A minibinder against flavodoxin, change by change

The target was a flavodoxin from Pseudomonadota, and the binder was a miniprotein of 70 residues.

Target sequence: MFRRHFLQALPLAAAAVSAVPKGALSQEFGGGPRTLVAYFSRTGNTRVIAHQIRRAKDAALFEIDPAVPYPEDYEETVAQARRETASGYLPPLRASVREVRQYDAIYLGFPIWGMTAPPVIRSFIRTHDLSEKAVYPFMTHGGYGLGNSIDVLTSLAPRADLKPAFSMEADQERQTLEQVRGWLGG

Starting binder sequence: MTLIERQPARNRRIFEEFAREEGLDRATLERLVEAFAESTLDGETPGLPEAQLRRVVRSVAEENGLIPPR

Co-folded model of the target and the binder:
């Protein structure tokens, strides 16, 4: 009885968790030396959130990257990501978490790409045993929501204790203005 | 709220302008926006120049058979 209500609440929270991470995260979720923030970020939106969580939880930090970087060109990156996702190709990682067993809680962060998790995140989950760990997903998206990303996490890490996800729409107007200013030299 | 309505204002304008130019009905425009979301890096919107965004929208429409190829 109580477990059914708890499980039902988790999926709903995962789909709609609000974007006020600092105070809420520090009070309700795991932290400390057995906590890891692992994230991938191409343009920095997800990285900002990862560092905020790392500070709030006093966690270790690990940047997930492919061994061969995604292209700098946007359209080339889209094409590569689509091919890799469609074929199930798992890009090799630049590095792995040395001893993932030491962590009880993993904050796993990534941008939504093509309405799913990026291929490099699939690689991370396939090469790191997340069984029995509390996994707290955090995603940035462009306003289209999370796509099938939670289903991907559940499928690739079926024995992880998947906690409610945090999601944030990328700061489109402010981030766009900041990116344009930097692009134009100003 | 539809995917079109959830867009940033600039992107919604570009989609709606494209739909008018190509004569797409509402259902086809909604399919285009879904295909765009599946074909782009929407979680790390890099602030693409408007000309590039218009090109990507057209390319996605062509790839999905929503308009004739160029």
């Amino acid at each position: 009885m109580f477990r059914r209500h708890f499980l039902q609440a988790l999926p709903l929270a995962a789909a709609a968790v609000s974007a006020v991470p600092k105070g809420a995260l520090s009070q309700e979720f795991g932290g400390g030396p057995r906590t890891l923030v692992a994230y991938f970020s191409r343009t920095g939106n997800t990285r900002v959130i990862a560092h905020q969580i790392r500070r709030a939880k006093d966690a270790a930090l690990f940047e997930i990257d492919p061994a061969v970087p995604y292209p700098e060109d946007y359209e080339e990156t889209v094409a590569q990501a689509r091919r890799e996702t469609a074929s199930g190709y798992l890009p090799p990682l630049r590095a792995s978490v040395r001893e993932v067993r030491q962590y009880d809680a993993i904050y796993l962060g990534f941008p939504i790409w093509g309405m799913t998790a990026p291929p490099v995140i699939r690689s991370f989950i396939r090469t790191h045993d997340l069984s029995e760990k509390a996994v707290y997903p955090f995603m940035t998206h462009g306003g289209y929501g999370l796509g099938n990303s939670i289903d991907v996490l559940t499928s690739l890490a079926p024995r992880a204790d998947l906690k409610p996800a945090f999601s944030m729409e990328a700061d489109q107007e402010r981030q766009t203005l900041e990116q344009v200013r930097g692009w134009l030299g100003g | 709220m539809t995917l079109i309505e959830r867009q940033p204002a600039r992107n919604r304008r570009i989609f709606e302008e494209f739909a008018r130019e190509e004569g797409l009905d509402r259902a086809t425009l909604e399919r285009l926006v879904e295909a765009f979301a599946e074909s782009t890096l929407d979680g790390e919107t890099p602030g693409l120049p408007e000309a590039q965004l218009r090109r990507v929208v057209r390319s996605v429409a062509e790839e999905n058979g929503l308009i004739p190829p160029r």

The site on the target combined a helical stretch carrying Tyr74, Glu75, Thr77, Val78, Ala81 and Arg82 with loops bearing Arg42, Thr43, Trp113 to Met115, and His141 to Tyr144. A binder loop including Thr40 to Glu44 lay among these residues, while the binder's second helix met target Met115 and Tyr144 and its third faced Glu75 and Arg82. Nothing here was measured; all structures and outcomes were computed. Each mutant was made from, and compared with, the best sequence up to that point, called the working design.

Mutant 1. L41E was expected to weaken the complex with the target greatly. Binder Leu41, in the loop, had rested against target Arg42, Tyr74, Thr77, Val78 and Trp113, with a backbone hydrogen bond to Tyr74. Glutamate gave no reliable model of the complex, probably because burying a charge among mostly nonpolar groups is costly.

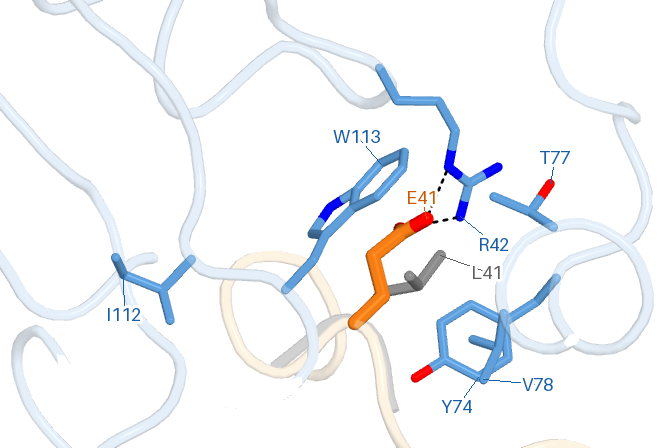
L41E, with the old side chain in gray, the new one in orange, and target residues including Tyr74, Val78 and Trp113 in blue. Throughout, dashed lines are the polar contacts of just the one model drawn; the discussion ignores those that don't recur across predictions.

Mutant 2. The change modeled here was L41N, and it appeared to impair binding. Asparagine kept the backbone hydrogen bond and still touched target Tyr74, Val78 and Trp113, but lost Arg42 and Thr77. Its amide, near leucine in size but polar, was likely a poor match for these neighbors. New hydrogen bonds from binder Asp42 did not make up the difference.

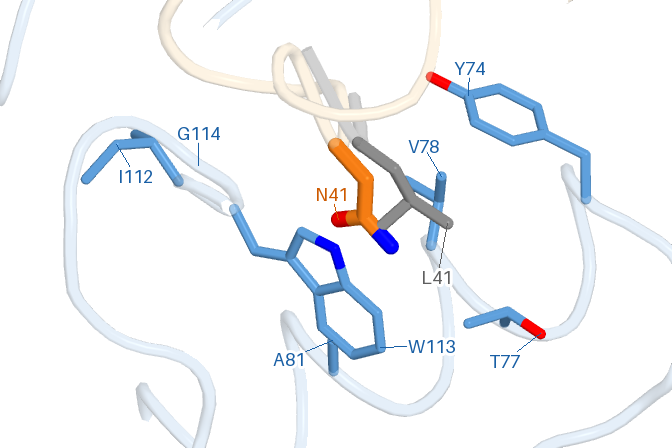
L41N beside target Tyr74, Thr77, Val78 and Trp113.

Mutant 3. The Q52N mutant was predicted to bind less avidly than the working design. Binder Gln52, in the third helix, had formed a hydrogen bond with target Glu75. Asparagine only grazed that residue, suggesting that the same amide on a side chain one carbon shorter lacked the reach.

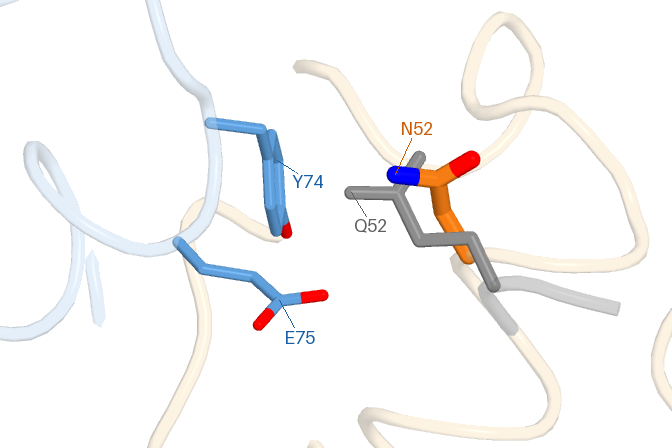
Q52N with target Tyr74 and Glu75.

Mutant 4. L41Y was expected to weaken the complex severely. The binder could not be placed with confidence, so there were no new contacts to compare with leucine's. One possibility is that tyrosine's hydroxyl found no partner in the largely nonpolar space between target Tyr74, Val78 and Trp113.

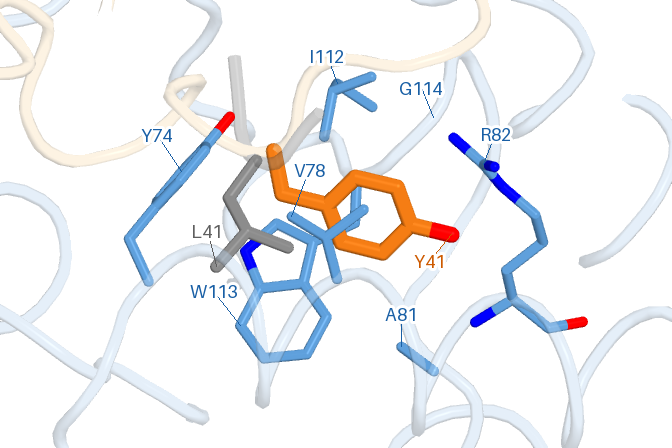
L41Y among target Tyr74, Val78, Ala81 and Trp113.

Mutant 5. When L41R was modeled, it appeared to impair binding sharply. Leucine's packing gave way to an uncertain arrangement of the two proteins. Arginine's charged tip prefers water or an acidic partner, and here it would presumably have met hydrophobic side chains and the like charge of target Arg42.

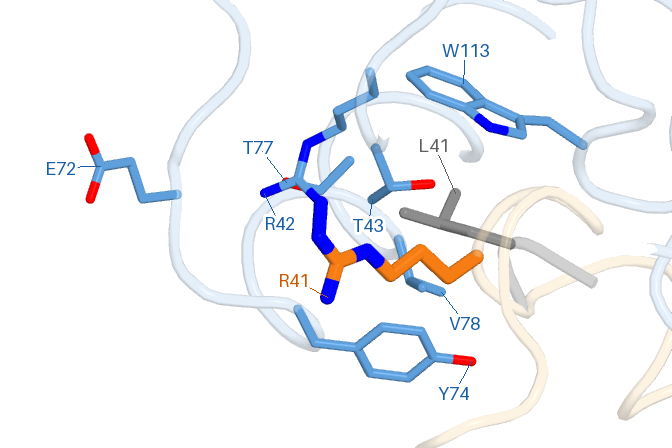
L41R near target Arg42, Tyr74, Val78 and Trp113.

Mutant 6. The L41F mutant was predicted to bind more avidly, and it became the working design. Phenylalanine kept the backbone hydrogen bond and the contacts with target Tyr74, Thr77, Val78 and Trp113, exchanging Arg42 for Ala81. The binder shifted: its Gly43 lost a backbone hydrogen bond to target Ile112, and its Asp42 now bonded to target Gly142 through the side chain. A larger, wholly nonpolar ring plausibly filled the space better.

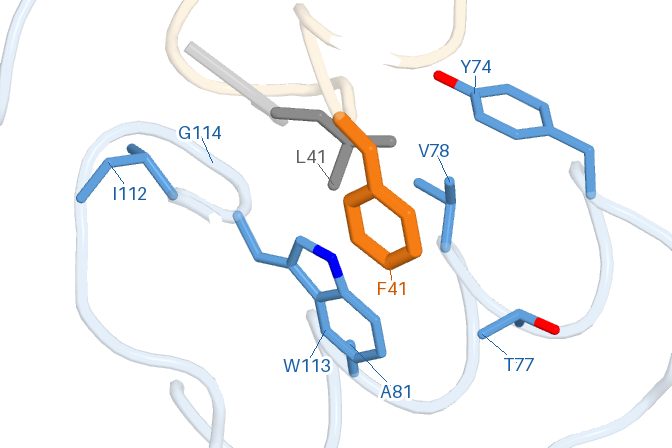
L41F among target Tyr74, Thr77, Val78, Ala81 and Trp113.

Mutant 7. R55K was expected to weaken the complex greatly. Binder Arg55, in the third helix, had made a salt bridge with target Glu75, and with lysine no dependable structure emerged. Since the charge was preserved, arginine's extra reach or its ability to form paired hydrogen bonds may have mattered.

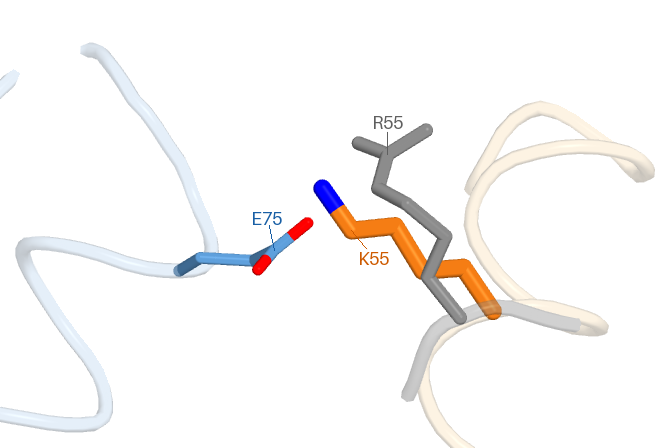
R55K with target Glu75.

Mutant 8. The modeled change was E44Y, and it appeared to impair binding severely. In the working design, binder Glu44 lay in the loop against target Arg42, Thr43 and Tyr74 and formed a salt bridge with Arg42. Tyrosine left the binder's position unresolved, perhaps because a neutral ring could not replace that charge pairing.

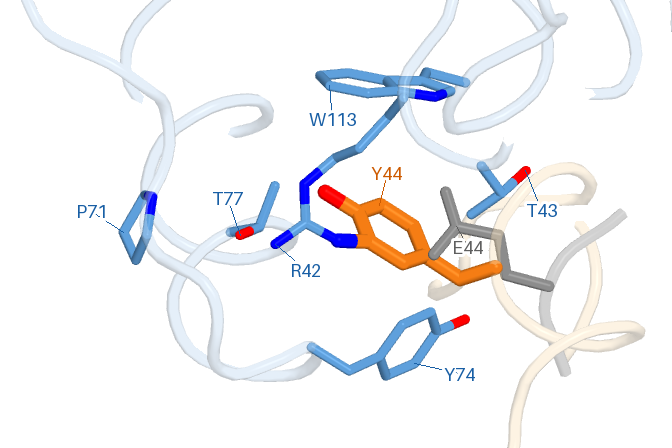
E44Y near target Arg42, Thr43, Tyr74 and Trp113.

Mutant 9. The G43Y mutant was predicted to bind less avidly than the working design. Gly43, in the binder loop, had only brushed target His141 and Gly142. Tyrosine leaned on both, reached Thr140 and Ala170, and hydrogen-bonded to Asn45. These added contacts did not explain the decline; the loop may have depended on glycine's backbone freedom.

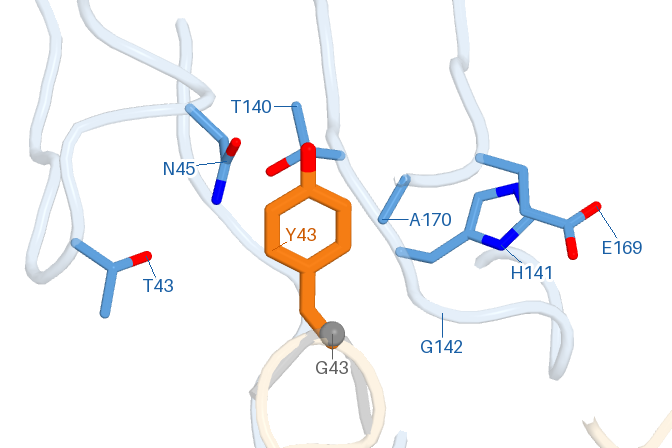
G43Y beside target Asn45, His141, Gly142 and Ala170.

Mutant 10. E44A was expected to weaken the complex sharply. Alanine removed the binder carboxylate that had paired with target Arg42, and no trustworthy placement was found. That a small side chain fared badly, as tyrosine had, pointed to the missing acid more than to crowding.

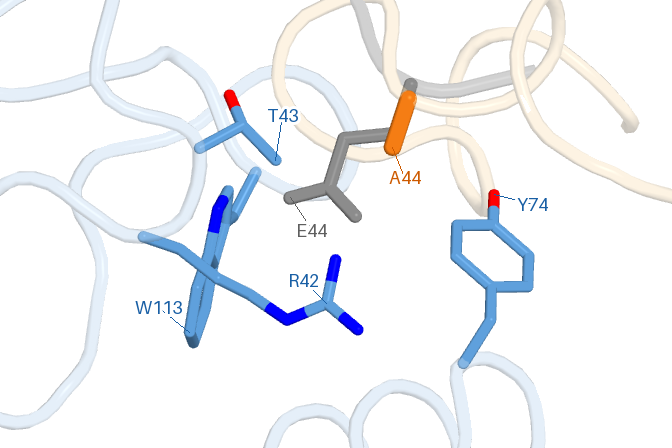
E44A with target Arg42, Thr43, Tyr74 and Trp113.

Mutant 11. In the model, E38Q appeared to enhance binding, and it joined L41F in the working design. This residue in the binder's second helix lay against target Met115 both before and after, so the contacts offered no explanation. A neutral amide may simply have been easier than a charge to accommodate beside methionine.

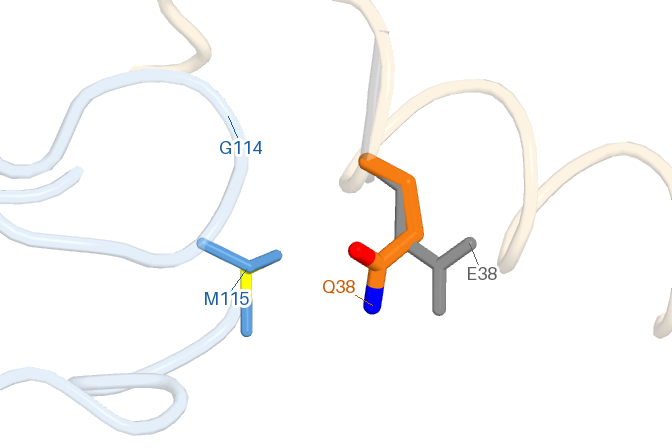
E38Q beside target Gly114 and Met115.

Mutant 12. The G43S mutant was predicted to bind less avidly than the working design. Binder Gly43 had skimmed target Asn45, His141, Gly142 and Ala170, whereas serine settled against His141. Even a small side chain was disfavored, supporting the idea that this loop needed a shape most accessible to glycine.

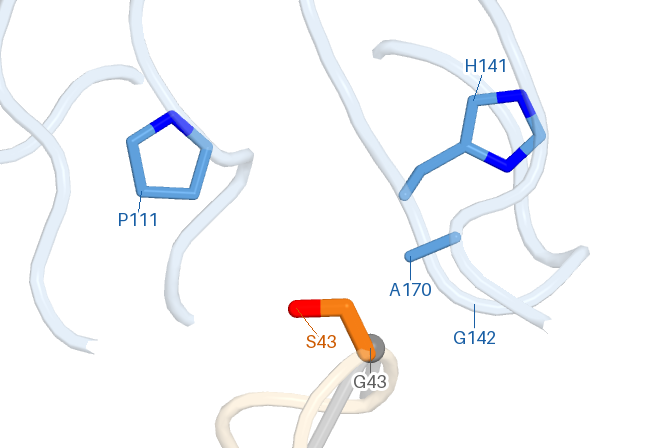
G43S near target His141, Gly142 and Ala170.

Mutant 13. E44W was expected to weaken the complex greatly. Tryptophan retained the contacts with target Arg42, Thr43 and Tyr74 and added Asp73 and Thr77, but the salt bridge disappeared. Elsewhere, binder Asp42 and Gly43 gained hydrogen bonds, while binder Ala37 parted from target Met115. Broader packing apparently could not substitute for the charge pair.

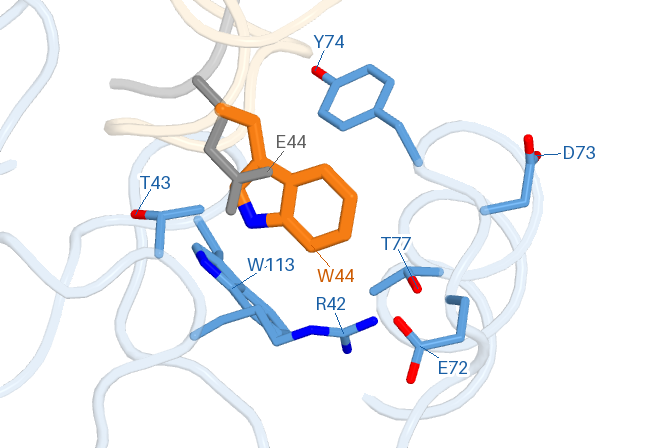
E44W among target Arg42, Thr43, Asp73, Tyr74 and Thr77.

Mutant 14. The change modeled here was S39Q, which appeared to enhance binding and was carried forward. Binder Ser39, at the end of the second helix, had made only glancing contact with target Val78 and Arg82. Glutamine rested against Arg82, probably because its longer side chain spanned the gap.

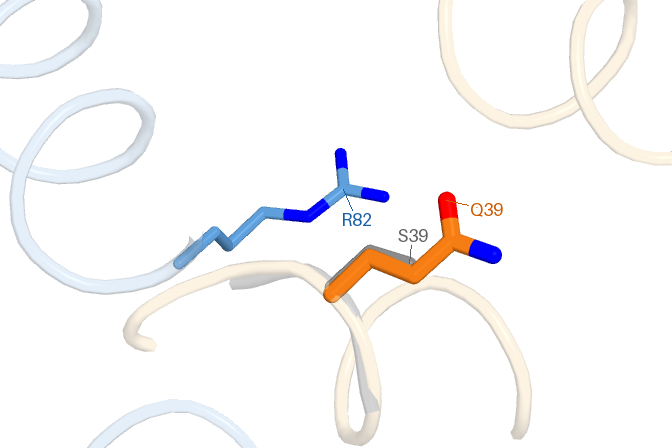
S39Q with target Arg82.

Mutant 15. The I4L mutant was predicted to bind about as well as the working design, and it was not kept. Neither isoleucine nor leucine, in the binder's N-terminal loop, made lasting contact with the target, consistent with a neutral exchange of similar side chains.

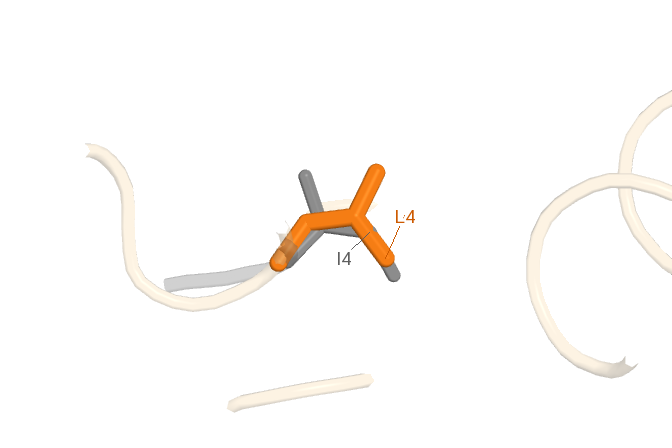
I4L, with no target residue close enough to be drawn.

The best design overall combined E38Q, S39Q and L41F. It was predicted to bind far better than the starting design, and its interface was modeled with confidence.

Final binder sequence: MTLIERQPARNRRIFEEFAREEGLDRATLERLVEAFAQQTFDGETPGLPEAQLRRVVRSVAEENGLIPPR

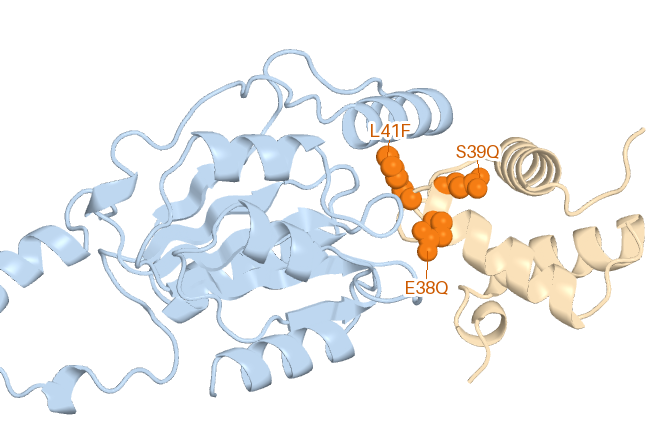
The final complex, with the target in pale blue, the binder in pale orange, and the E38Q, S39Q and L41F side chains as orange spheres.

Against this target, the predictions favored a binder loop with a hydrophobic anchor and an acid. Phenylalanine was the best residue tried at position 41, facing target Tyr74, Val78, Ala81 and Trp113, while binder Glu44 paired with target Arg42 and glycine was preferred at position 43. In the binder's third helix, they favored the long side chains of Gln52 and Arg55 reaching target Glu75. In the second, they favored glutamine at positions 38 and 39, beside target Met115 and Arg82. Contacts with target Tyr144 and the salt bridge from binder Glu63 to target Arg82 appeared in both the starting and final designs but were not tested directly.

The predictions argued against charged or polar groups at binder position 41, even tyrosine's hydroxyl, and against adding a side chain at 43, removing the acid at 44, or shortening residues 52 and 55. Extra contacts alone did not ensure better predicted binding when they came at the cost of the loop's glycine or its salt bridge.